# A minibinder against a bacterial gene transfer agent family protein

Target sequence: MANKAKGIVKLNGDYSLRYTTNALVELEDAIGLTLPEILVRFERGGLGFKAIRTIVWAGLLHQFDNGDGTYDITQKEVGDLIDELGFEAVIEKAATALESAFPQSENKPNRETRRQGIEKN

Starting minibinder: MDEERALELMARIMALQLRIGAAMIRIGKKSDGPTGNPEIDRRIYEEDYRRYRRELAEAKAELAALQ

Backbone model:
């Protein structure tokens, strides 16, 4: 896995988002669905407030990890934060954090060159 | 293996779904945007929406191919 842990996106001076593998596990647990099932749910129903709040909550967990499997931030506190900072702004920053944590860039070599066995070489 | 690529794609799909939601809200509002002209900004957001939808379809297709 090439997650470089560069996914930190500031929400404001006190809060930042970072999506680790553990954040995604906690997201699945909180919603009660696997990640693929969550994605299907989003597509069919669009963005539900509960799902969005939970996605944001999962992204905050890195900052509030007690080290014993519990986290020092509640869904209500996340909802209050979203209200304070603006719904659109928070969810765009969450999208940015997700993209940064799992970059899509692939350093795939040219398959035609590799398949043909170094014709240019 | 492919599990790592599947995770990357699922995170990208989620990010795209969030950005699509934001674009839809912005298209429906009279919010100021990058140029300050509501008609031009609306077209920018509509083009963003269409681009995100295309990227989403591509990511979903790639994820399905891994399965």
């Amino acid at each position: 896995m090439a997650n470089k842990a560069k996914g930190i996106v500031k929400l404001n001076g006190d809060y930042s988002l970072r999506y680790t593998t553990n954040a995604l596990v906690e997201l699945e647990d909180a919603i009660g669905l696997t990640l693929p099932e969550i994605l299907v749910r989003f597509e069919r129903g669009g963005l539900g407030f509960k799902a969005i709040r939970t996605i944001v909550w999962a992204g905050l967990l890195h900052q509030f990890d007690n080290g014993d499997g519990t986290y020092d931030i509640t869904q209500k506190e996340v909802g209050d934060l979203i209200d304070e900072l603006g719904f659109e702004a928070v969810i765009e920053k969450a999208a940015t954090a997700l993209e940064s944590a799992f970059p899509q860039s692939e350093n795939k070599p040219n398959r035609e060159t590799r398949r043909q066995g170094i014709e240019k070489n | 293996m492919d599990e790592e690529r599947a995770l990357e794609l699922m995170a990208r799909i989620m990010a795209l779904q969030l950005r699509i939601g934001a674009a839809m809200i912005r298209i429906g509002k009279k919010s100021d945007g990058p140029t300050g002209n509501p008609e031009i900004d609306r077209r920018i957001y509509e083009e963003d929406y269409r681009r995100y939808r295309r990227e989403l379809a591509e990511a979903k297709a790639e994820l399905a191919a891994l399965q």

The site was a largely helical surface of the target. It offered hydrophobic side chains such as L24, L39, I55, L98 and F102, bordered by the glutamates E43, E88, E92 and E99. The binder laid its first helix across this surface.

The structures and binding effects described here came from prediction, so they are plausible estimates that were never measured. Each mutant changed a binder residue in the baseline, meaning the best design up to that point.

## The glutamate edge

R26K performed about the same as the baseline in silico. Lysine kept arginine's salt bridge to target E92, while its packing moved from E92 to E88. Either positive side chain appeared to suit this acidic edge, and R26 stayed.

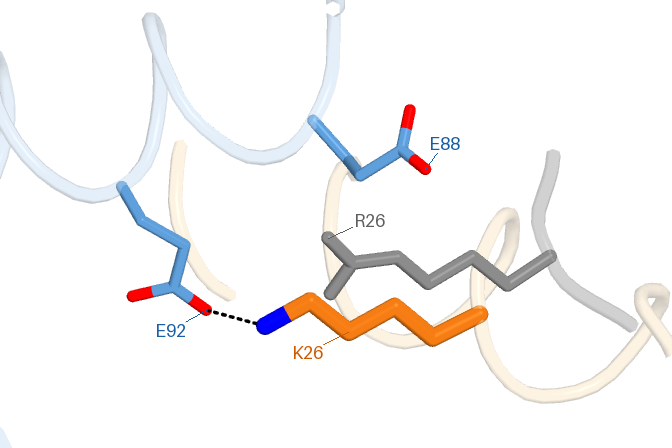
R26K near target E88 and E92, with the old side chain gray, the new one orange and target residues blue. Each close-up shows one of several predicted models, with close polar atoms joined by dashes; the text follows the consensus of the predictions, so the two can differ.

I25A was expected to leave affinity roughly unchanged. Isoleucine had rested against target F87 and E88, whereas alanine only grazed E88. That packing may have been worth little, or offset by new contacts elsewhere, including a salt bridge from binder R12 to target E99. The baseline kept I25.

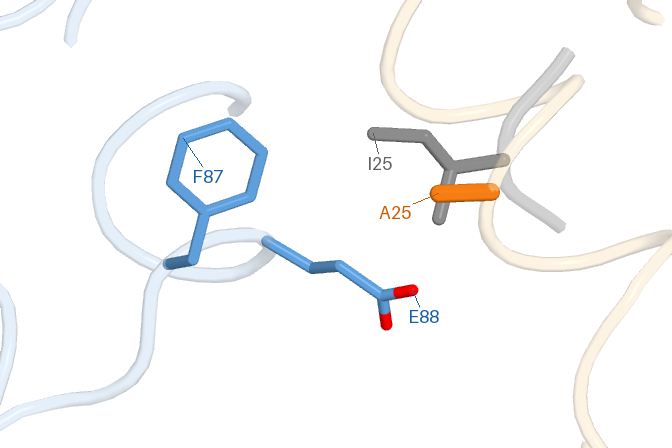
I25A beside target F87 and E88.

## The middle of the first helix

L18Q underperformed badly in silico. Leucine had nestled against target I55, A94 and A95, and with glutamine the complex could not be modelled reliably. A polar amide probably fitted poorly among side chains that offered it no hydrogen bonds.

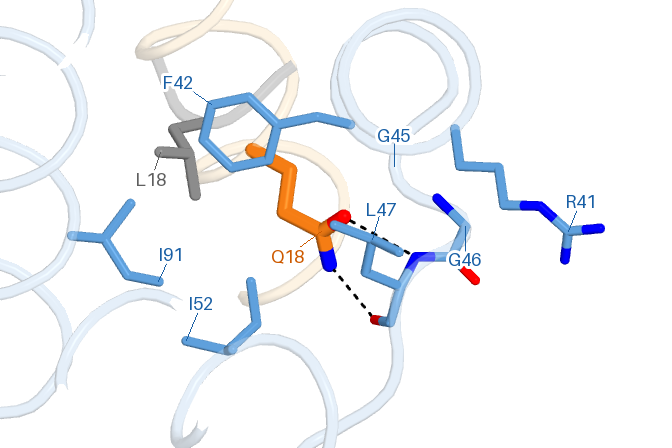
L18Q with target residues including F42, L47, I52 and I91.

M14V was expected to reduce affinity. Methionine had reached target L27, L39, I55 and L98, but the shorter, branched valine held only L39 and L98. It apparently left the pocket underfilled, despite gains elsewhere, so M14 remained.

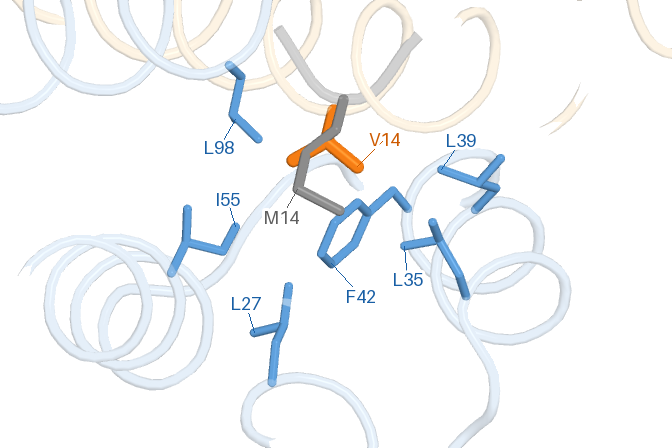
M14V among target L27, L39, I55 and L98.

For R19F, the expectation was a large reduction in affinity. Arginine had packed against target A95, hydrogen-bonded to T96 and formed a salt bridge with E99. Phenylalanine lay against E92 and A95 without those polar bonds, and the binder shifted. Binder M14 and Q17 picked up contacts, but L7 lost target F102, and M10 lost target L35 and P36. The bulky ring may have forced that move.

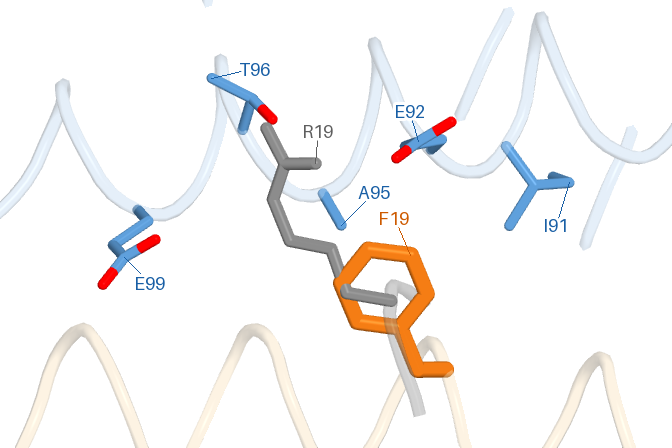
R19F near target E92, A95, T96 and E99.

L18N also fell far below the baseline in silico. Leucine's fit against target I55, A94 and A95 gave way to an uncertain binding arrangement. Asparagine is close to leucine in size, which pointed to polarity as the problem.

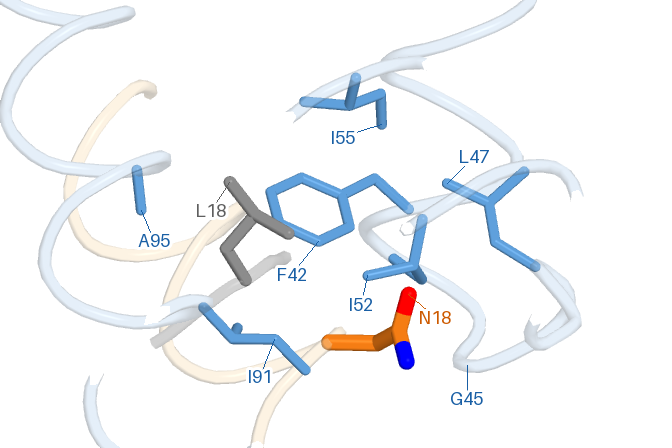
L18N with target residues including I55, I91 and A95.

M14F underperformed in silico. The ring kept target L27, L39 and I55 and added L35, I38 and F42, but lost L98. Broader contact did not mean a better fit. Both valine and phenylalanine gave up part of methionine's reach, suggesting that this pocket suited a long, flexible chain.

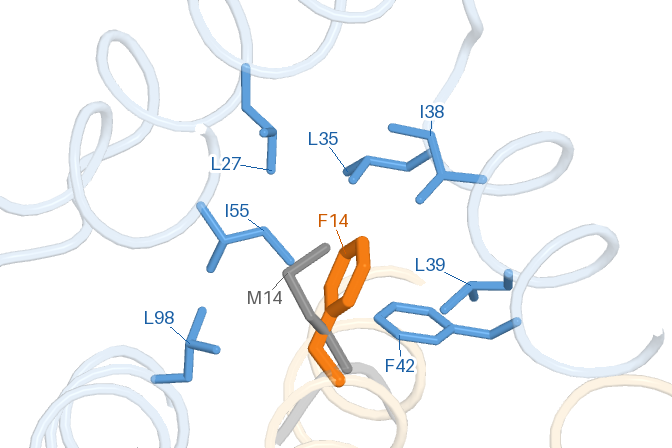
M14F among target L27, L35, I38, L39, F42, I55 and L98.

With I13V, no real change in affinity was expected. Valine leaned on target L39 just as isoleucine had, so the extra carbon seemed dispensable. The baseline retained I13.

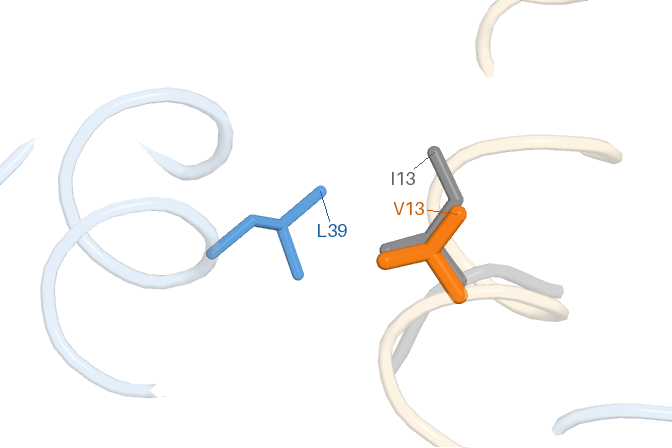
I13V beside target L39.

R19T came out level with the baseline in silico and was not adopted. Threonine merely brushed target A95, giving up the hydrogen bond to T96 and the salt bridge to E99. Losing those bonds was therefore unlikely to explain R19F by itself, and the ring's bulk became the likelier cause.

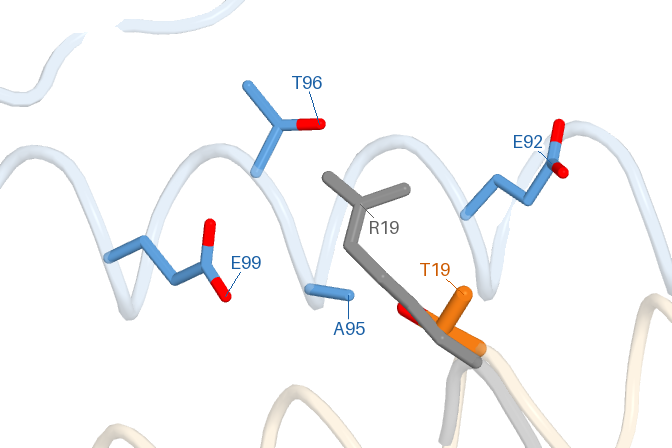
R19T near target E92, A95, T96 and E99.

L18E was expected to reduce affinity sharply, and no dependable complex emerged. Placing a carboxylate where leucine had met target I55, A94 and A95 would presumably strip water from a charge without giving it a partner.

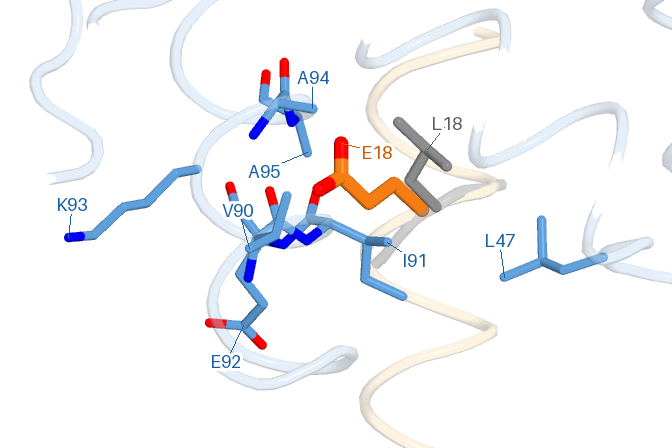
L18E laid onto the earlier design's pose, with target residues including I91, A94 and A95.

## Along the length of the first helix

L7M made little difference in silico. Leucine had contacted target L24 and F102, while methionine kept only F102. This position seemed to tolerate some change in hydrophobic shape, and L7 stayed.

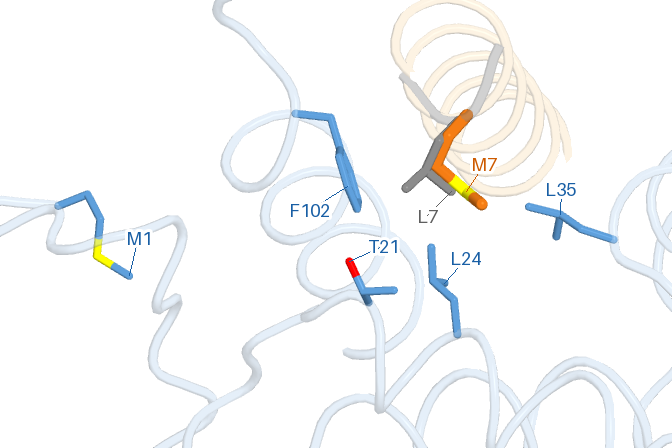
L7M with target residues including L24, L35 and F102.

L18S underperformed by a wide margin in silico, again leaving the binder's placement uncertain. Small, polar serine was unlikely to fill leucine's place against target I55, A94 and A95. Every replacement tried here was polar or charged, and their shared outcome suggested a need for hydrophobic packing.

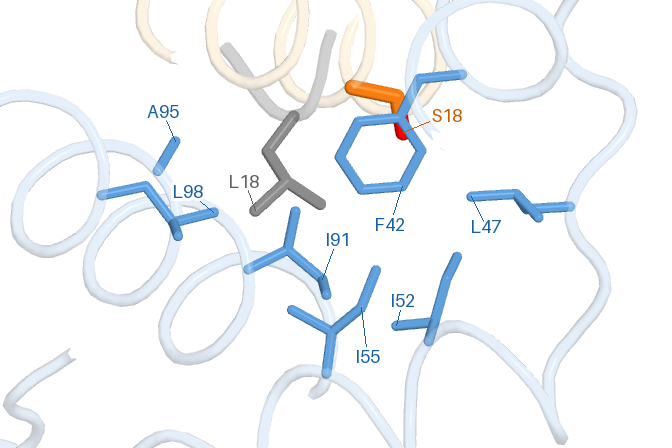
L18S with target residues including I55, A95 and L98.

For R5H, expected affinity hardly moved. Arginine had only skimmed target Q104, and histidine made no lasting contact. The position appeared to lie outside the working interface, and the mutation was not kept.

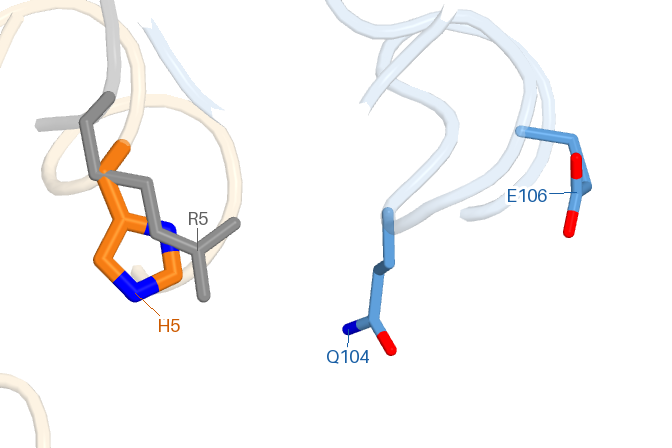
R5H near target Q104 and E106.

K29R matched the baseline in silico. From the loop after the binder's first helix, either residue formed a salt bridge with target E88. As at position 26, the two positive side chains seemed interchangeable, and K29 remained.

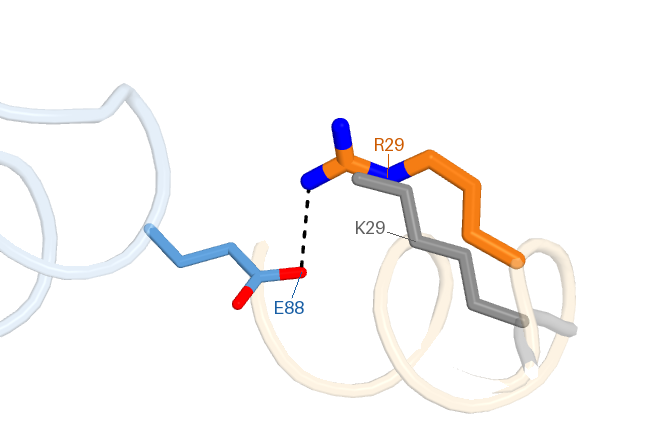
K29R beside target E88.

A11L was expected to enhance affinity, and it became the new baseline. Alanine had touched only target F102, but leucine extended to L24 and L98 as well. It probably filled spare room in this hydrophobic patch, burying more nonpolar surface. Binder R12 also gained a salt bridge to target E99, though that bridge had appeared in mutants that brought no improvement.

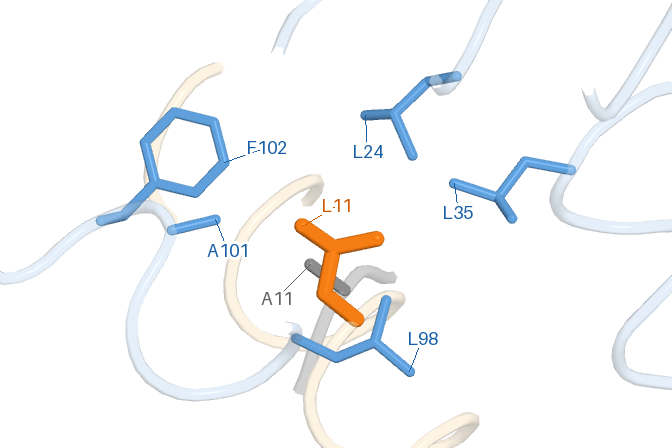
A11L among target L24, L35, L98, A101 and F102.

Added to A11L, A22L outperformed the baseline in silico and was carried forward. In that baseline, alanine had made only glancing contact with target L47 and I91. Leucine settled against E88 and E92, and binder L18 gained contact with target L47. Glutamates have nonpolar carbons behind their charged tips, which may explain why leucine suited this spot.

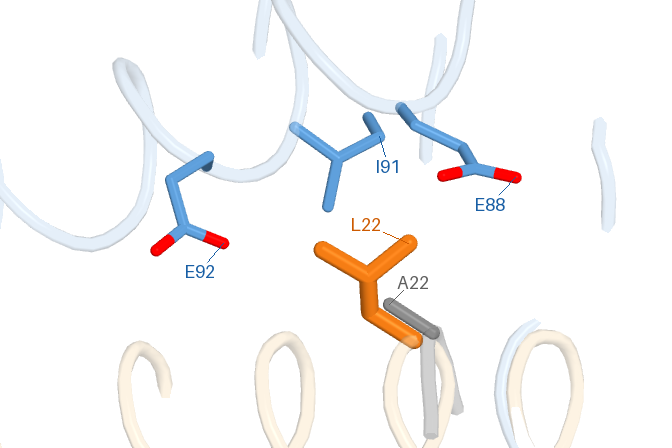
A22L near target E88, I91 and E92.

G21H, on top of A11L/A22L, was expected to enhance affinity further and joined the baseline. Glycine, lacking a side chain, had made no sustained contact, whereas the histidine ring lay against target L47 and I52. It likely covered unused hydrophobic surface, and replacing glycine may also have steadied the helix.

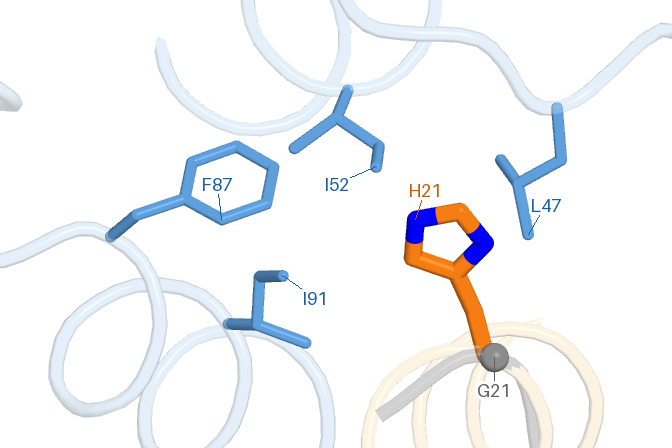
G21H among target L47, I52, F87 and I91.

E8V ran about even with that baseline in silico. Glutamate had packed against target F102, while valine only brushed F102 and S105, and binder A15 lost its contact with target L98. Added hydrophobicity seemed to offer little without a closer fit, so E8 stayed.

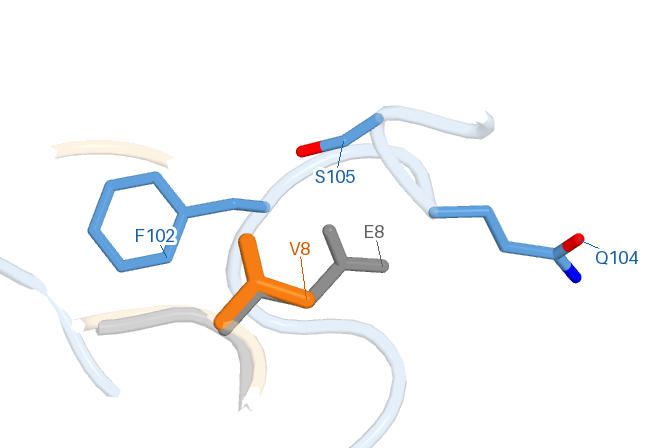
E8V near target F102, Q104 and S105.

## The whole interface

The best design was A11L/G21H/A22L. It far outperformed the starting binder in silico, and its interface was predicted with confidence.

Final sequence: MDEERALELMLRIMALQLRIHLAMIRIGKKSDGPTGNPEIDRRIYEEDYRRYRRELAEAKAELAALQ

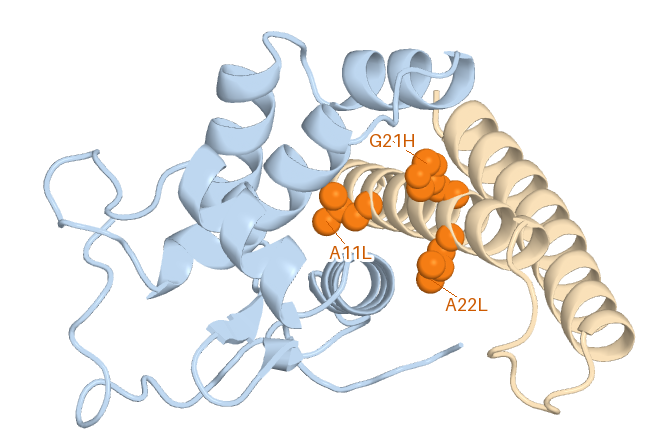
The final complex, with the target pale blue, the binder pale orange and side chains that differ from the start shown as orange spheres.

The predictions favored a continuous hydrophobic stripe along the binder's first helix. At its center were L18, against target I55, A94 and A95, and the flexible M14, spanning target L27 to L98. Larger side chains helped where small ones had left room: leucine at 11 toward target L24, L98 and F102, histidine at 21 against target L47 and I52, and leucine at 22 against target E88, I91 and E92.

Around that stripe, binder R19, R26, K29 and K60 paired with target glutamates. Lysine and arginine served equally at 26 and 29, and the salt bridge at 19 appeared dispensable. Binder positions 5, 7, 8, 13 and 25 tolerated the changes tried. The predictions argued against polar or charged residues at 18, a short branched or bulky aromatic side chain at 14, and phenylalanine at 19.